# Mutating a minibinder against a halobacterial NUDIX hydrolase

The target is a NUDIX family hydrolase from Halobacteria, possibly a single domain of the full protein.

Target sequence: MSTPREAPAPHDLAAGVVVLRENSVLAVYEKDRWGLPKGGSEPGEFFFETAAREAAEETGVEVEIQSLAFTSEIRAPDHRIYLQRFYHATPVADDPTPSPSDPDDEIEAAKFLPLTALGSTLTYRPRVEPLRDWLRDRKPRHYTYDLTREPSDVEK

The starting design was a 65-residue minibinder with three helices: SEKFEFFLKVVRFLSKFVIDTGGSSEEALSLVIPAYKLMYGLDGPLSDKTIQSLRDKVDFIFDQR

Structure prediction before any mutation:
Amino acid sequence: MSTPREAPAPHDLAAGVVVLRENSVLAVYEKDRWGLPKGGSEPGEFFFETAAREAAEETGVEVEIQSLAFTSEIRAPDHRIYLQRFYHATPVADDPTPSPSDPDDEIEAAKFLPLTALGSTLTYRPRVEPLRDWLRDRKPRHYTYDLTREPSDVEK
Amino acid sequence: SEKFEFFLKVVRFLSKFVIDTGGSSEEALSLVIPAYKLMYGLDGPLSDKTIQSLRDKVDFIFDQR
Repeated sequence: MSTPREAPAPHDLAAGVVVLRENSVLAVYEKDRWGLPKGGSEPGEFFFETAAREAAEETGVEVEIQSLAFTSEIRAPDHRIYLQRFYHATPVADDPTPSPSDPDDEIEAAKFLPLTALGSTLTYRPRVEPLRDWLRDRKPRHYTYDLTREPSDVEK
Repeated sequence: SEKFEFFLKVVRFLSKFVIDTGGSSEEALSLVIPAYKLMYGLDGPLSDKTIQSLRDKVDFIFDQR
């Protein structure tokens, strides 16, 4: 029997946060869209460490991680698997003031976005659907999205 | 299917091109929809479900850093 020499699966690992304040959620604006603070894991990081680090890097808001909010597992159009875990987190400061971080990171704005505006501002379905579900009952869930699936129009 | 796998490459190419030229996800989708219709010989409007499926693919690409 040979010694295993297989490379790890080329899954992409990322984490982000759900930070709530006064009926708003911490959001970042990049490339024409609002989204949650999120980024790729670094070697040796637990996902909650990735989440906290990315929140601070992208928004300047230091956070304390509370619990898992949701996980989105996505088969991307190139067939790679992306595992993206989002944690409920709270600001360390009493009056957090989000600001975009380094412009070279492409973050153009950071603010608390009203929850009433989620449907018009966060349109990315693997983000907005889990977030809305979690906001209703605060239960963590795992979602899968297959972006390689053919649309059914041809079959209708 | 092999046709659809090629279409997925087209989605990635068009989305990347629009990103690199400073365009929006809506602009990318506006290119992807006609490309899909052309490749599949479709003349009428696409269903909302199909448009959402195409949008999900474009949006994923725009969501990456």

The target's site has a charged region containing Glu30, Lys31, Asp32, Arg33, Lys38 and Glu58, and a largely nonpolar patch formed by Ile74, Ala76, Pro77, Tyr82, Tyr124 and Leu147. It also includes Arg125, Arg127 and a C-terminal stretch from Thr148 onward. The binder met this site mainly with its first and third helices and its tail.

Every structure and binding outcome here was computed, and none was measured. Each step mutated the baseline, meaning the best design up to that point.

## Step 1: F4Y/R65Q

F4Y/R65Q was predicted to be neutral, so the starting design remained the baseline. In the binder's first helix, Tyr4 lay along target residues Thr148 to Pro151, as Phe4 had, and added hydrogen bonds to the backbone of Thr148 and Arg149. At the binder's C-terminus, Gln65 gave up arginine's salt bridges to target Glu30 and Glu58 and rested against Lys31. The gain and loss may have offset each other.

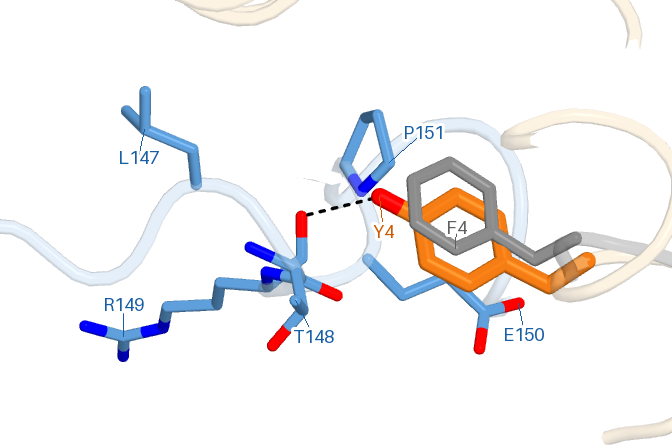
F4Y beside target residues Leu147 to Pro151, with the old side chain in gray, the new one in orange and the target's residues in blue. Here and below, any dashes link polar atoms that lie close in one sampled model; the text follows the consensus of the predictions, so the two can differ.

## Step 2: F4D/D56Y

With F4D/D56Y, the modelled interaction became much weaker, and the pair was dropped. The binder's short, charged Asp4 made no lasting contact where phenylalanine had covered the target's C-terminal stretch. In the third helix, Tyr56 touched target Arg125, Pro126, Tyr145 and Leu147, but forfeited aspartate's salt bridge to Arg125. Either loss could have been responsible.

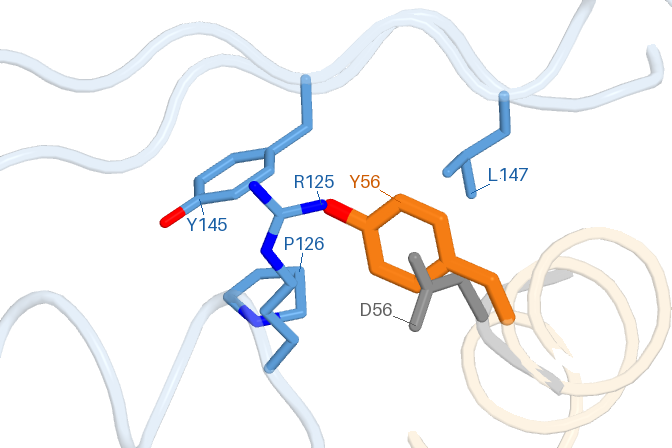
D56Y with target Arg125, Pro126, Tyr145 and Leu147.

## Step 3: F4H/R12M

F4H/R12M improved predicted binding and became the baseline. Binder His4 stayed against target Arg149 and Glu150 and hydrogen-bonded to the backbone of Thr148, as a ring with polar nitrogens can. Further along the first helix, Met12 contacted target Pro77 and Asp78, just as Arg12 had. A nonpolar chain may suit the proline better, but the two contributions could not be separated.

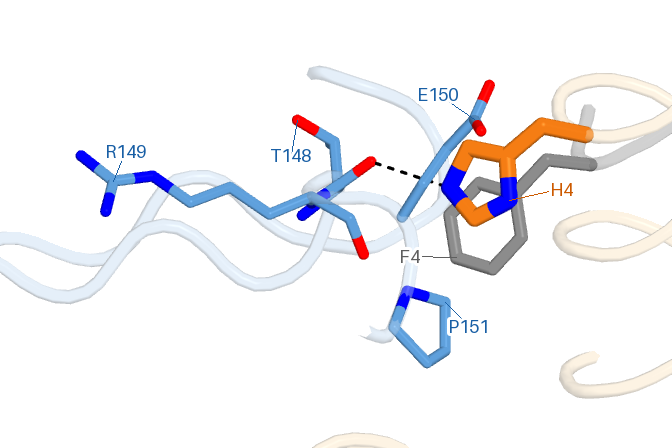
F4H with target Thr148, Arg149, Glu150 and Pro151.

## Step 4: T50H/S53D

Predicted binding was essentially unchanged by T50H/S53D, and neither mutation was kept. In the binder's third helix, His50 exchanged threonine's contacts with target Pro151 and Asp153 for contacts with Val154 and Glu155, including a hydrogen bond to the latter. Asp53 formed a salt bridge with target Arg149, which serine had only grazed. Elsewhere, binder Ser1 lost its hydrogen bond to target Glu150 and binder Ile19 left target Lys31, perhaps cancelling the gains.

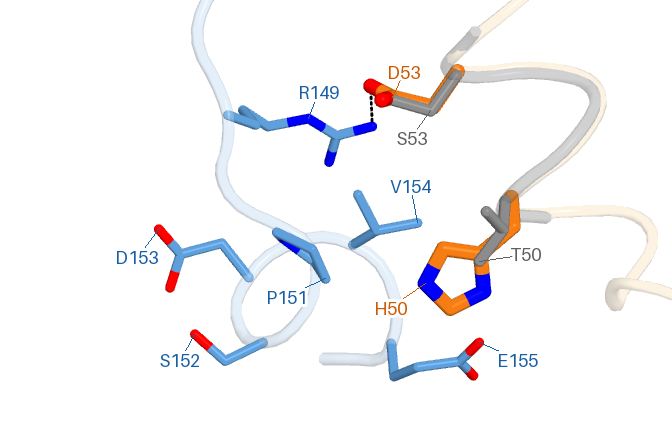
T50H/S53D with target Arg149 and Pro151 to Glu155.

## Step 5: S1G/R65L

The S1G/R65L variant was expected to be a weaker binder and was set aside. Gly1, at the binder's N-terminus, lacked serine's hydrogen bond to target Glu150. Binder Leu65 kept only a backbone hydrogen bond, to target Lys31, and could not pair with Glu30 or Glu58. A nonpolar side chain was plausibly a poor fit among so many charges.

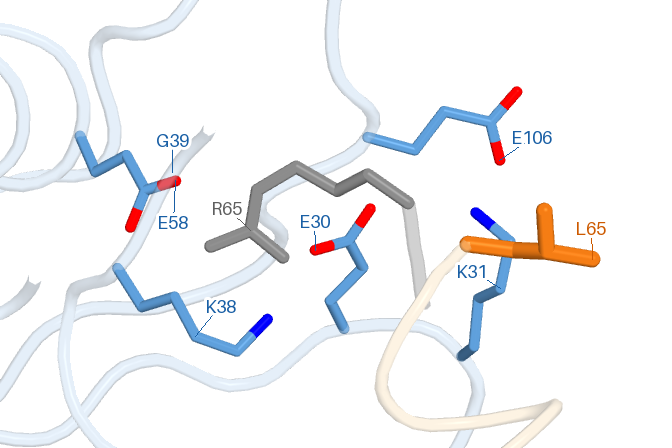
R65L with target Glu30, Lys31, Lys38, Gly39, Glu58 and Glu106.

## Step 6: L8R/D63A

L8R/D63A left the modelled interaction about as strong as before, and the baseline stood. In the binder's first helix, Arg8 retained leucine's packing against target Pro77 and Thr148, hydrogen-bonded to their backbones and formed a salt bridge with Glu150. At the end of the third helix, Ala63 still touched target Tyr124 but lost aspartate's salt bridges to Lys38 and Arg127. One mutation may have paid for the other.

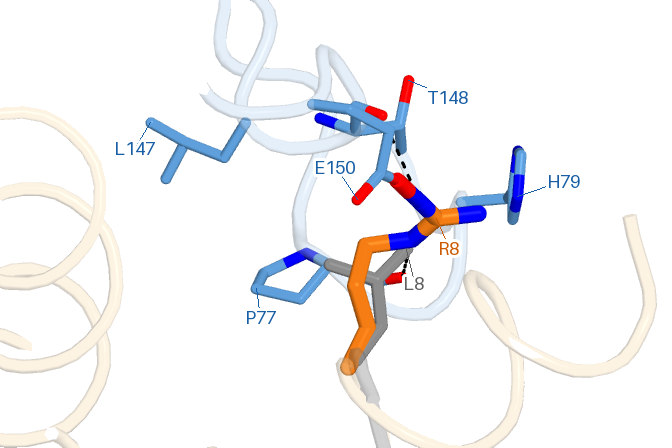
L8R with target Pro77, His79, Leu147, Thr148 and Glu150.

## Step 7: H4L/D59E

The prediction for H4L/D59E was neutral, so it was not adopted. Binder Leu4 touched only target Glu150, without histidine's hydrogen bond to Thr148. In the third helix, the longer Glu59 preserved aspartate's salt bridge to target Arg33 and reached Thr123 with a hydrogen bond. Either acid appeared able to pair with the arginine.

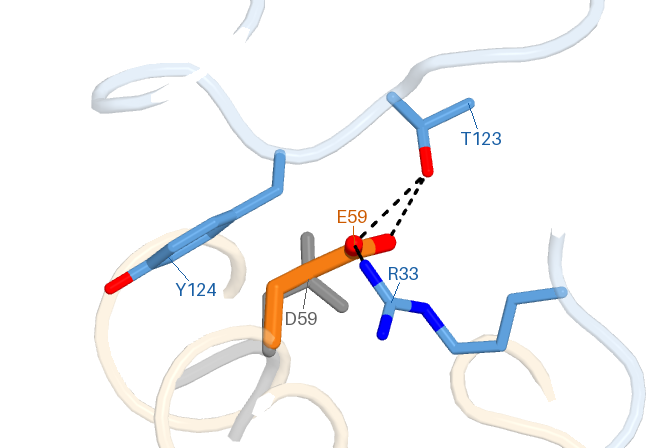
D59E with target Arg33, Thr123 and Tyr124.

## Step 8: H4F/D59A

H4F/D59A reduced predicted binding and was discarded. Restoring binder Phe4 recovered contact with target Pro151 but removed the hydrogen bond to Thr148. Binder Ala59 still met target Tyr124 but lost Arg33 altogether. Step 7 had also lost the hydrogen bond, without a net penalty, which suggests that the acid at position 59 mattered, although its removal was not tested alone.

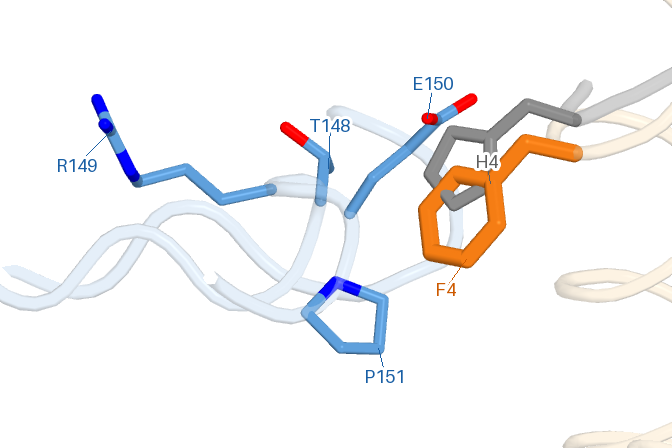
H4F with target residues Thr148 to Pro151.

## Step 9: L8D/D56E

L8D/D56E was predicted to be deleterious and went no further. Binder Asp8 remained on target Pro77 but left Thr148, and it hydrogen-bonded to His79 while binder Glu5 lost its own bond to that residue. Binder Glu56 maintained the salt bridge to target Arg125. Position 8 was therefore the likelier cause, since aspartate lacks the hydrocarbon bulk that leucine and arginine share.

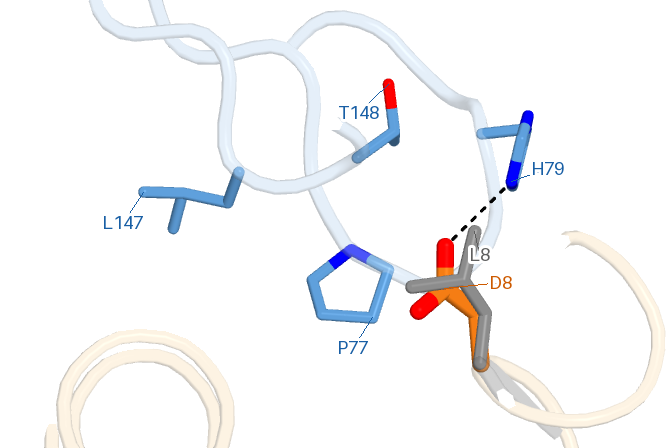
L8D with target Pro77, His79, Leu147 and Thr148.

## Step 10: F62H/R65E

The modelled interaction weakened with F62H/R65E, leaving the baseline in place. Late in the binder's third helix, Phe62 had lain against target Asp32 and Arg33, with a backbone hydrogen bond to Lys31. His62 only brushed that surface. Binder Glu65 made little contact, and the charge reversal ruled out salt bridges to target Glu30 and Glu58. Both changes probably loosened this end of the interface.

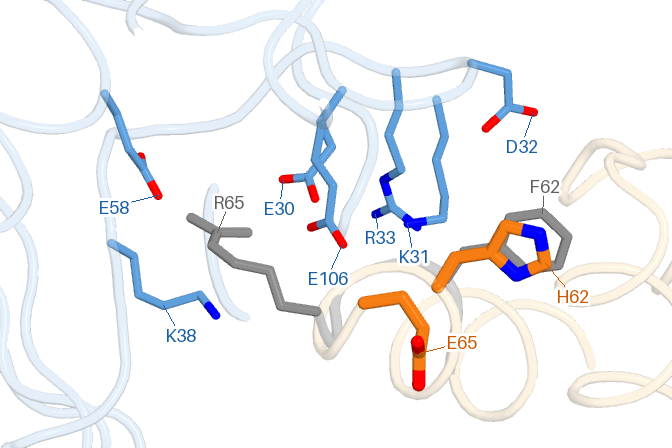
F62H/R65E with target Glu30 to Arg33, Lys38, Glu58 and Glu106.

## Step 11: L38K/T50S

L38K/T50S made no appreciable difference to predicted binding and was not retained. Position 38, in the binder's second helix, had no persistent target contact as either leucine or lysine. Binder Ser50 lost threonine's contact with target Pro151 but hydrogen-bonded to Ser152 and Asp153. Keeping the hydroxyl apparently preserved much of the residue's role.

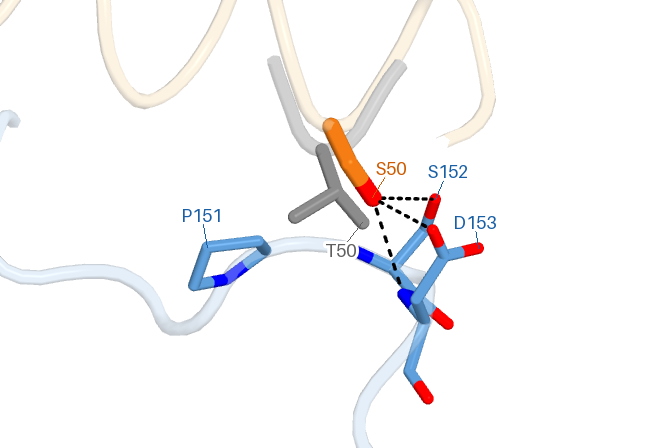
T50S with target Pro151, Ser152 and Asp153.

## Step 12: Y36S/K57R

For Y36S/K57R, the predicted effect was neutral, and the baseline was kept. Shortening Tyr36 in the binder's second helix removed its contact with target Pro151. In the third helix, Arg57 kept lysine's contact with target Pro77 and its hydrogen bond to the Arg149 backbone, while trading packing on Leu147 for a bond to that residue's backbone. The tyrosine seemed dispensable in this combination.

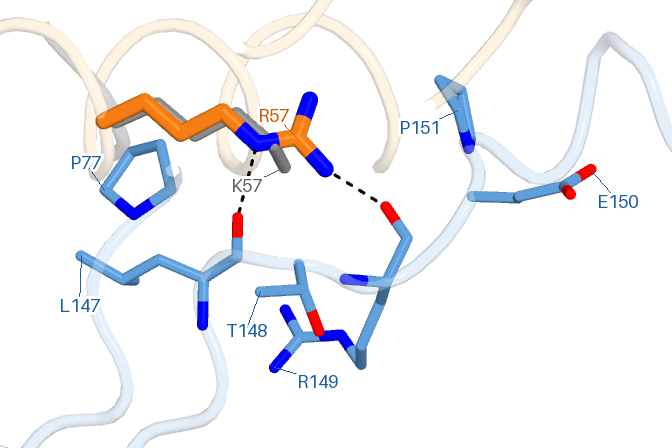
K57R with target Pro77 and Leu147 to Pro151.

## Step 13: I19P/F62L

I19P/F62L was expected to be a far weaker binder and was rejected. Binder Pro19 lost isoleucine's contact with target Lys31. Proline also cannot donate a backbone hydrogen bond, so it may have distorted the first helix. Binder Leu62 touched target Arg33 but no longer reached Asp32 or bonded to Lys31, and binder Gln64 lost its backbone bond to Lys31 too.

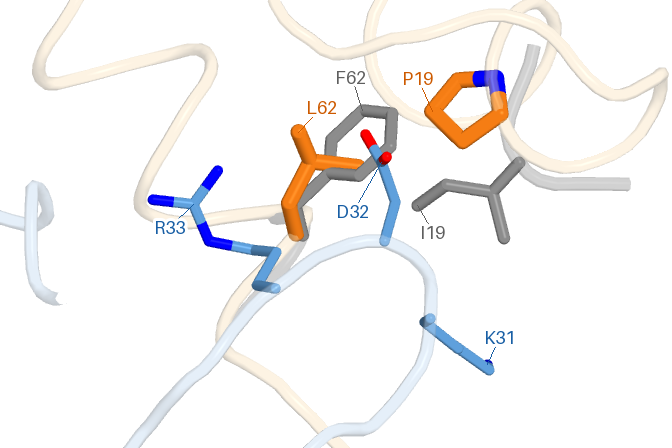
I19P/F62L with target Lys31, Asp32 and Arg33.

## Step 14: T50H/K57M

T50H/K57M strengthened the modelled interaction and was carried forward, joining F4H/R12M in the baseline. Binder His50 left target Asp153 and hydrogen-bonded to Glu155, packing against Pro151, Val154 and Glu155. Binder Met57 gave up lysine's hydrogen bond to the target's Arg149 backbone but stayed on Pro77 and Leu147, where an uncharged chain is plausibly more comfortable.

T50H had been neutral alongside S53D in step 4, where His50 missed target Pro151. The gain could thus have come from Met57, from the combination, or from a histidine benefit that Asp53 had masked.

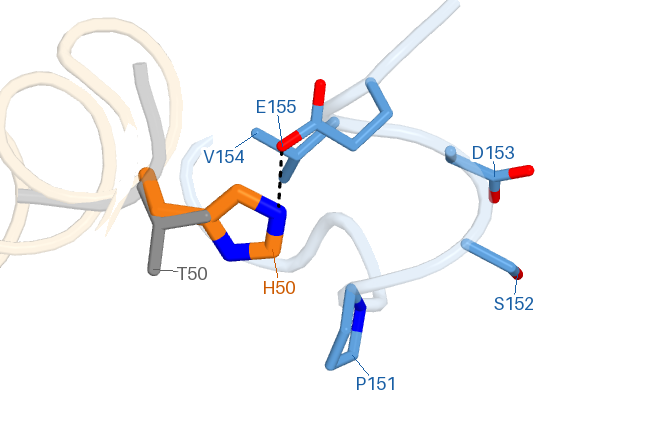
T50H with target residues Pro151 to Glu155.

## Step 15: S25R/Q52W

Predicted binding fell with S25R/Q52W, so neither mutation was taken up. At the start of the binder's second helix, Ser25 had hydrogen-bonded to target Asp32 and Arg33. Arg25 kept the backbone bond to Asp32 and reached Thr123, but put a positive charge beside Arg33, whose salt bridge switched from binder Asp59 to Asp63. In the third helix, Trp52 lost glutamine's contact with target Arg125. Repulsion and lost packing may both have contributed.

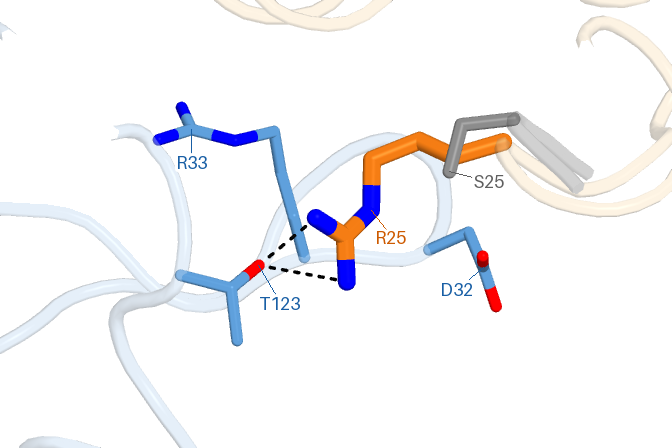
S25R with target Asp32, Arg33 and Thr123.

## Step 16: S24I/R65E

S24I/R65E was predicted to be strongly deleterious, and the baseline did not change. In the binder's first loop, Ile24 lost serine's contact with target Asp32. Binder Glu65 lost arginine's salt bridges and its hydrogen bonds to the backbone of target Leu36 and Lys38, and sat near the like-charged Glu106. Distant bonds from binder Ser1 and His4 also vanished, hinting at a wider shift in the pose.

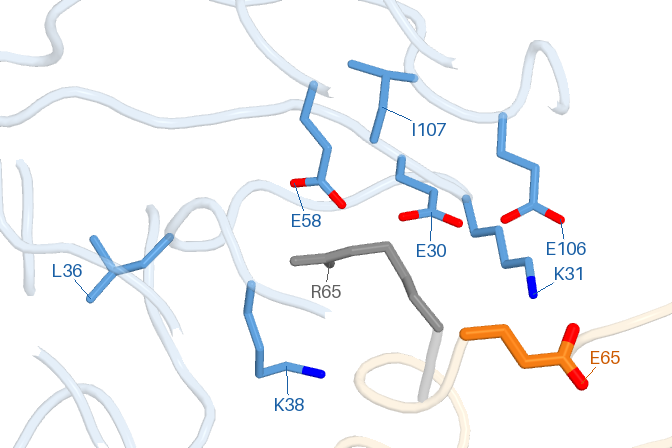
R65E with target Glu30, Lys31, Leu36, Lys38, Glu58, Glu106 and Ile107.

## Step 17: F62L/R65Q

The F62L/R65Q variant showed reduced predicted binding and was not kept. Binder Leu62 touched target Lys31 and Arg33 but lost Asp32 and the backbone bond to Lys31. Binder Gln65 hydrogen-bonded to target Lys31 in place of arginine's salt bridges. R65Q had been tolerated in step 1, so the missing phenylalanine ring was the likelier cause, though the partner mutation and baseline differed.

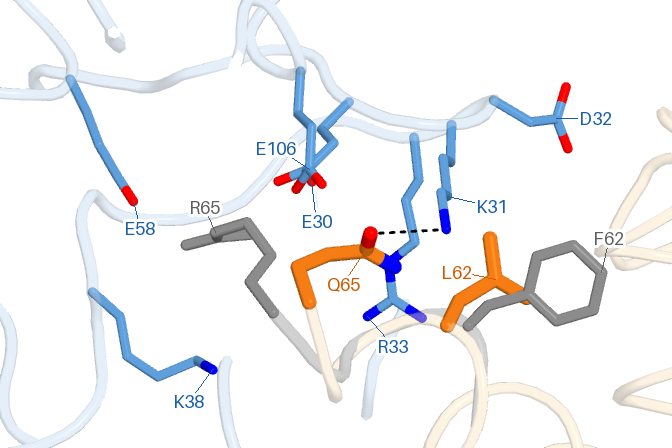
F62L/R65Q with target Glu30 to Arg33, Lys38, Glu58 and Glu106.

## The resulting design

The best design came from step 14 and carried F4H/R12M/T50H/K57M. It was expected to be a stronger binder than the starting design, and its interface was modelled with confidence.

Final sequence: SEKHEFFLKVVMFLSKFVIDTGGSSEEALSLVIPAYKLMYGLDGPLSDKHIQSLRDMVDFIFDQR

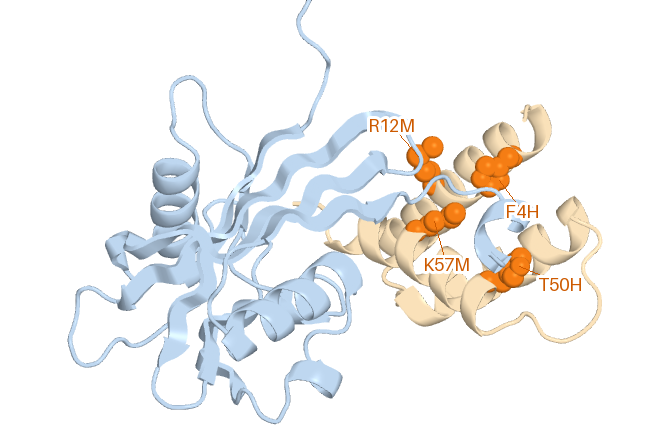
The final complex, with the target in pale blue, the binder in pale orange and the side chains that differ from the start as orange spheres.

## What this target wants from a binder

Around the target's Pro77, the predictions favored hydrocarbon bulk: leucine or a long arginine at binder position 8, and methionine at 12 and 57. Binder Phe60 covered the nonpolar patch, although its importance was never tested by mutation. Along the target's C-terminal stretch, they favored histidines at binder positions 4 and 50, which combined packing with hydrogen bonding. Each histidine was adopted together with a methionine, so the support applies to the pairs.

In the charged region, the predictions favored phenylalanine at binder position 62, serines at 24 and 25, and complementary charges. That meant an acid at 59 for target Arg33, another at 56 for Arg125, and arginine at 65 for Glu30 and Glu58. Not every salt bridge appeared essential, since Gln65 and Ala63 each occurred in a neutral pair.

The predictions disfavored variants with aspartate at binder position 4 or 8, proline at 19, arginine at 25, leucine or histidine at 62, and glutamate or leucine at 65. All of these came with a second mutation, so the warnings are firmest where they recurred: replacing Phe62 and reversing the charge of Arg65.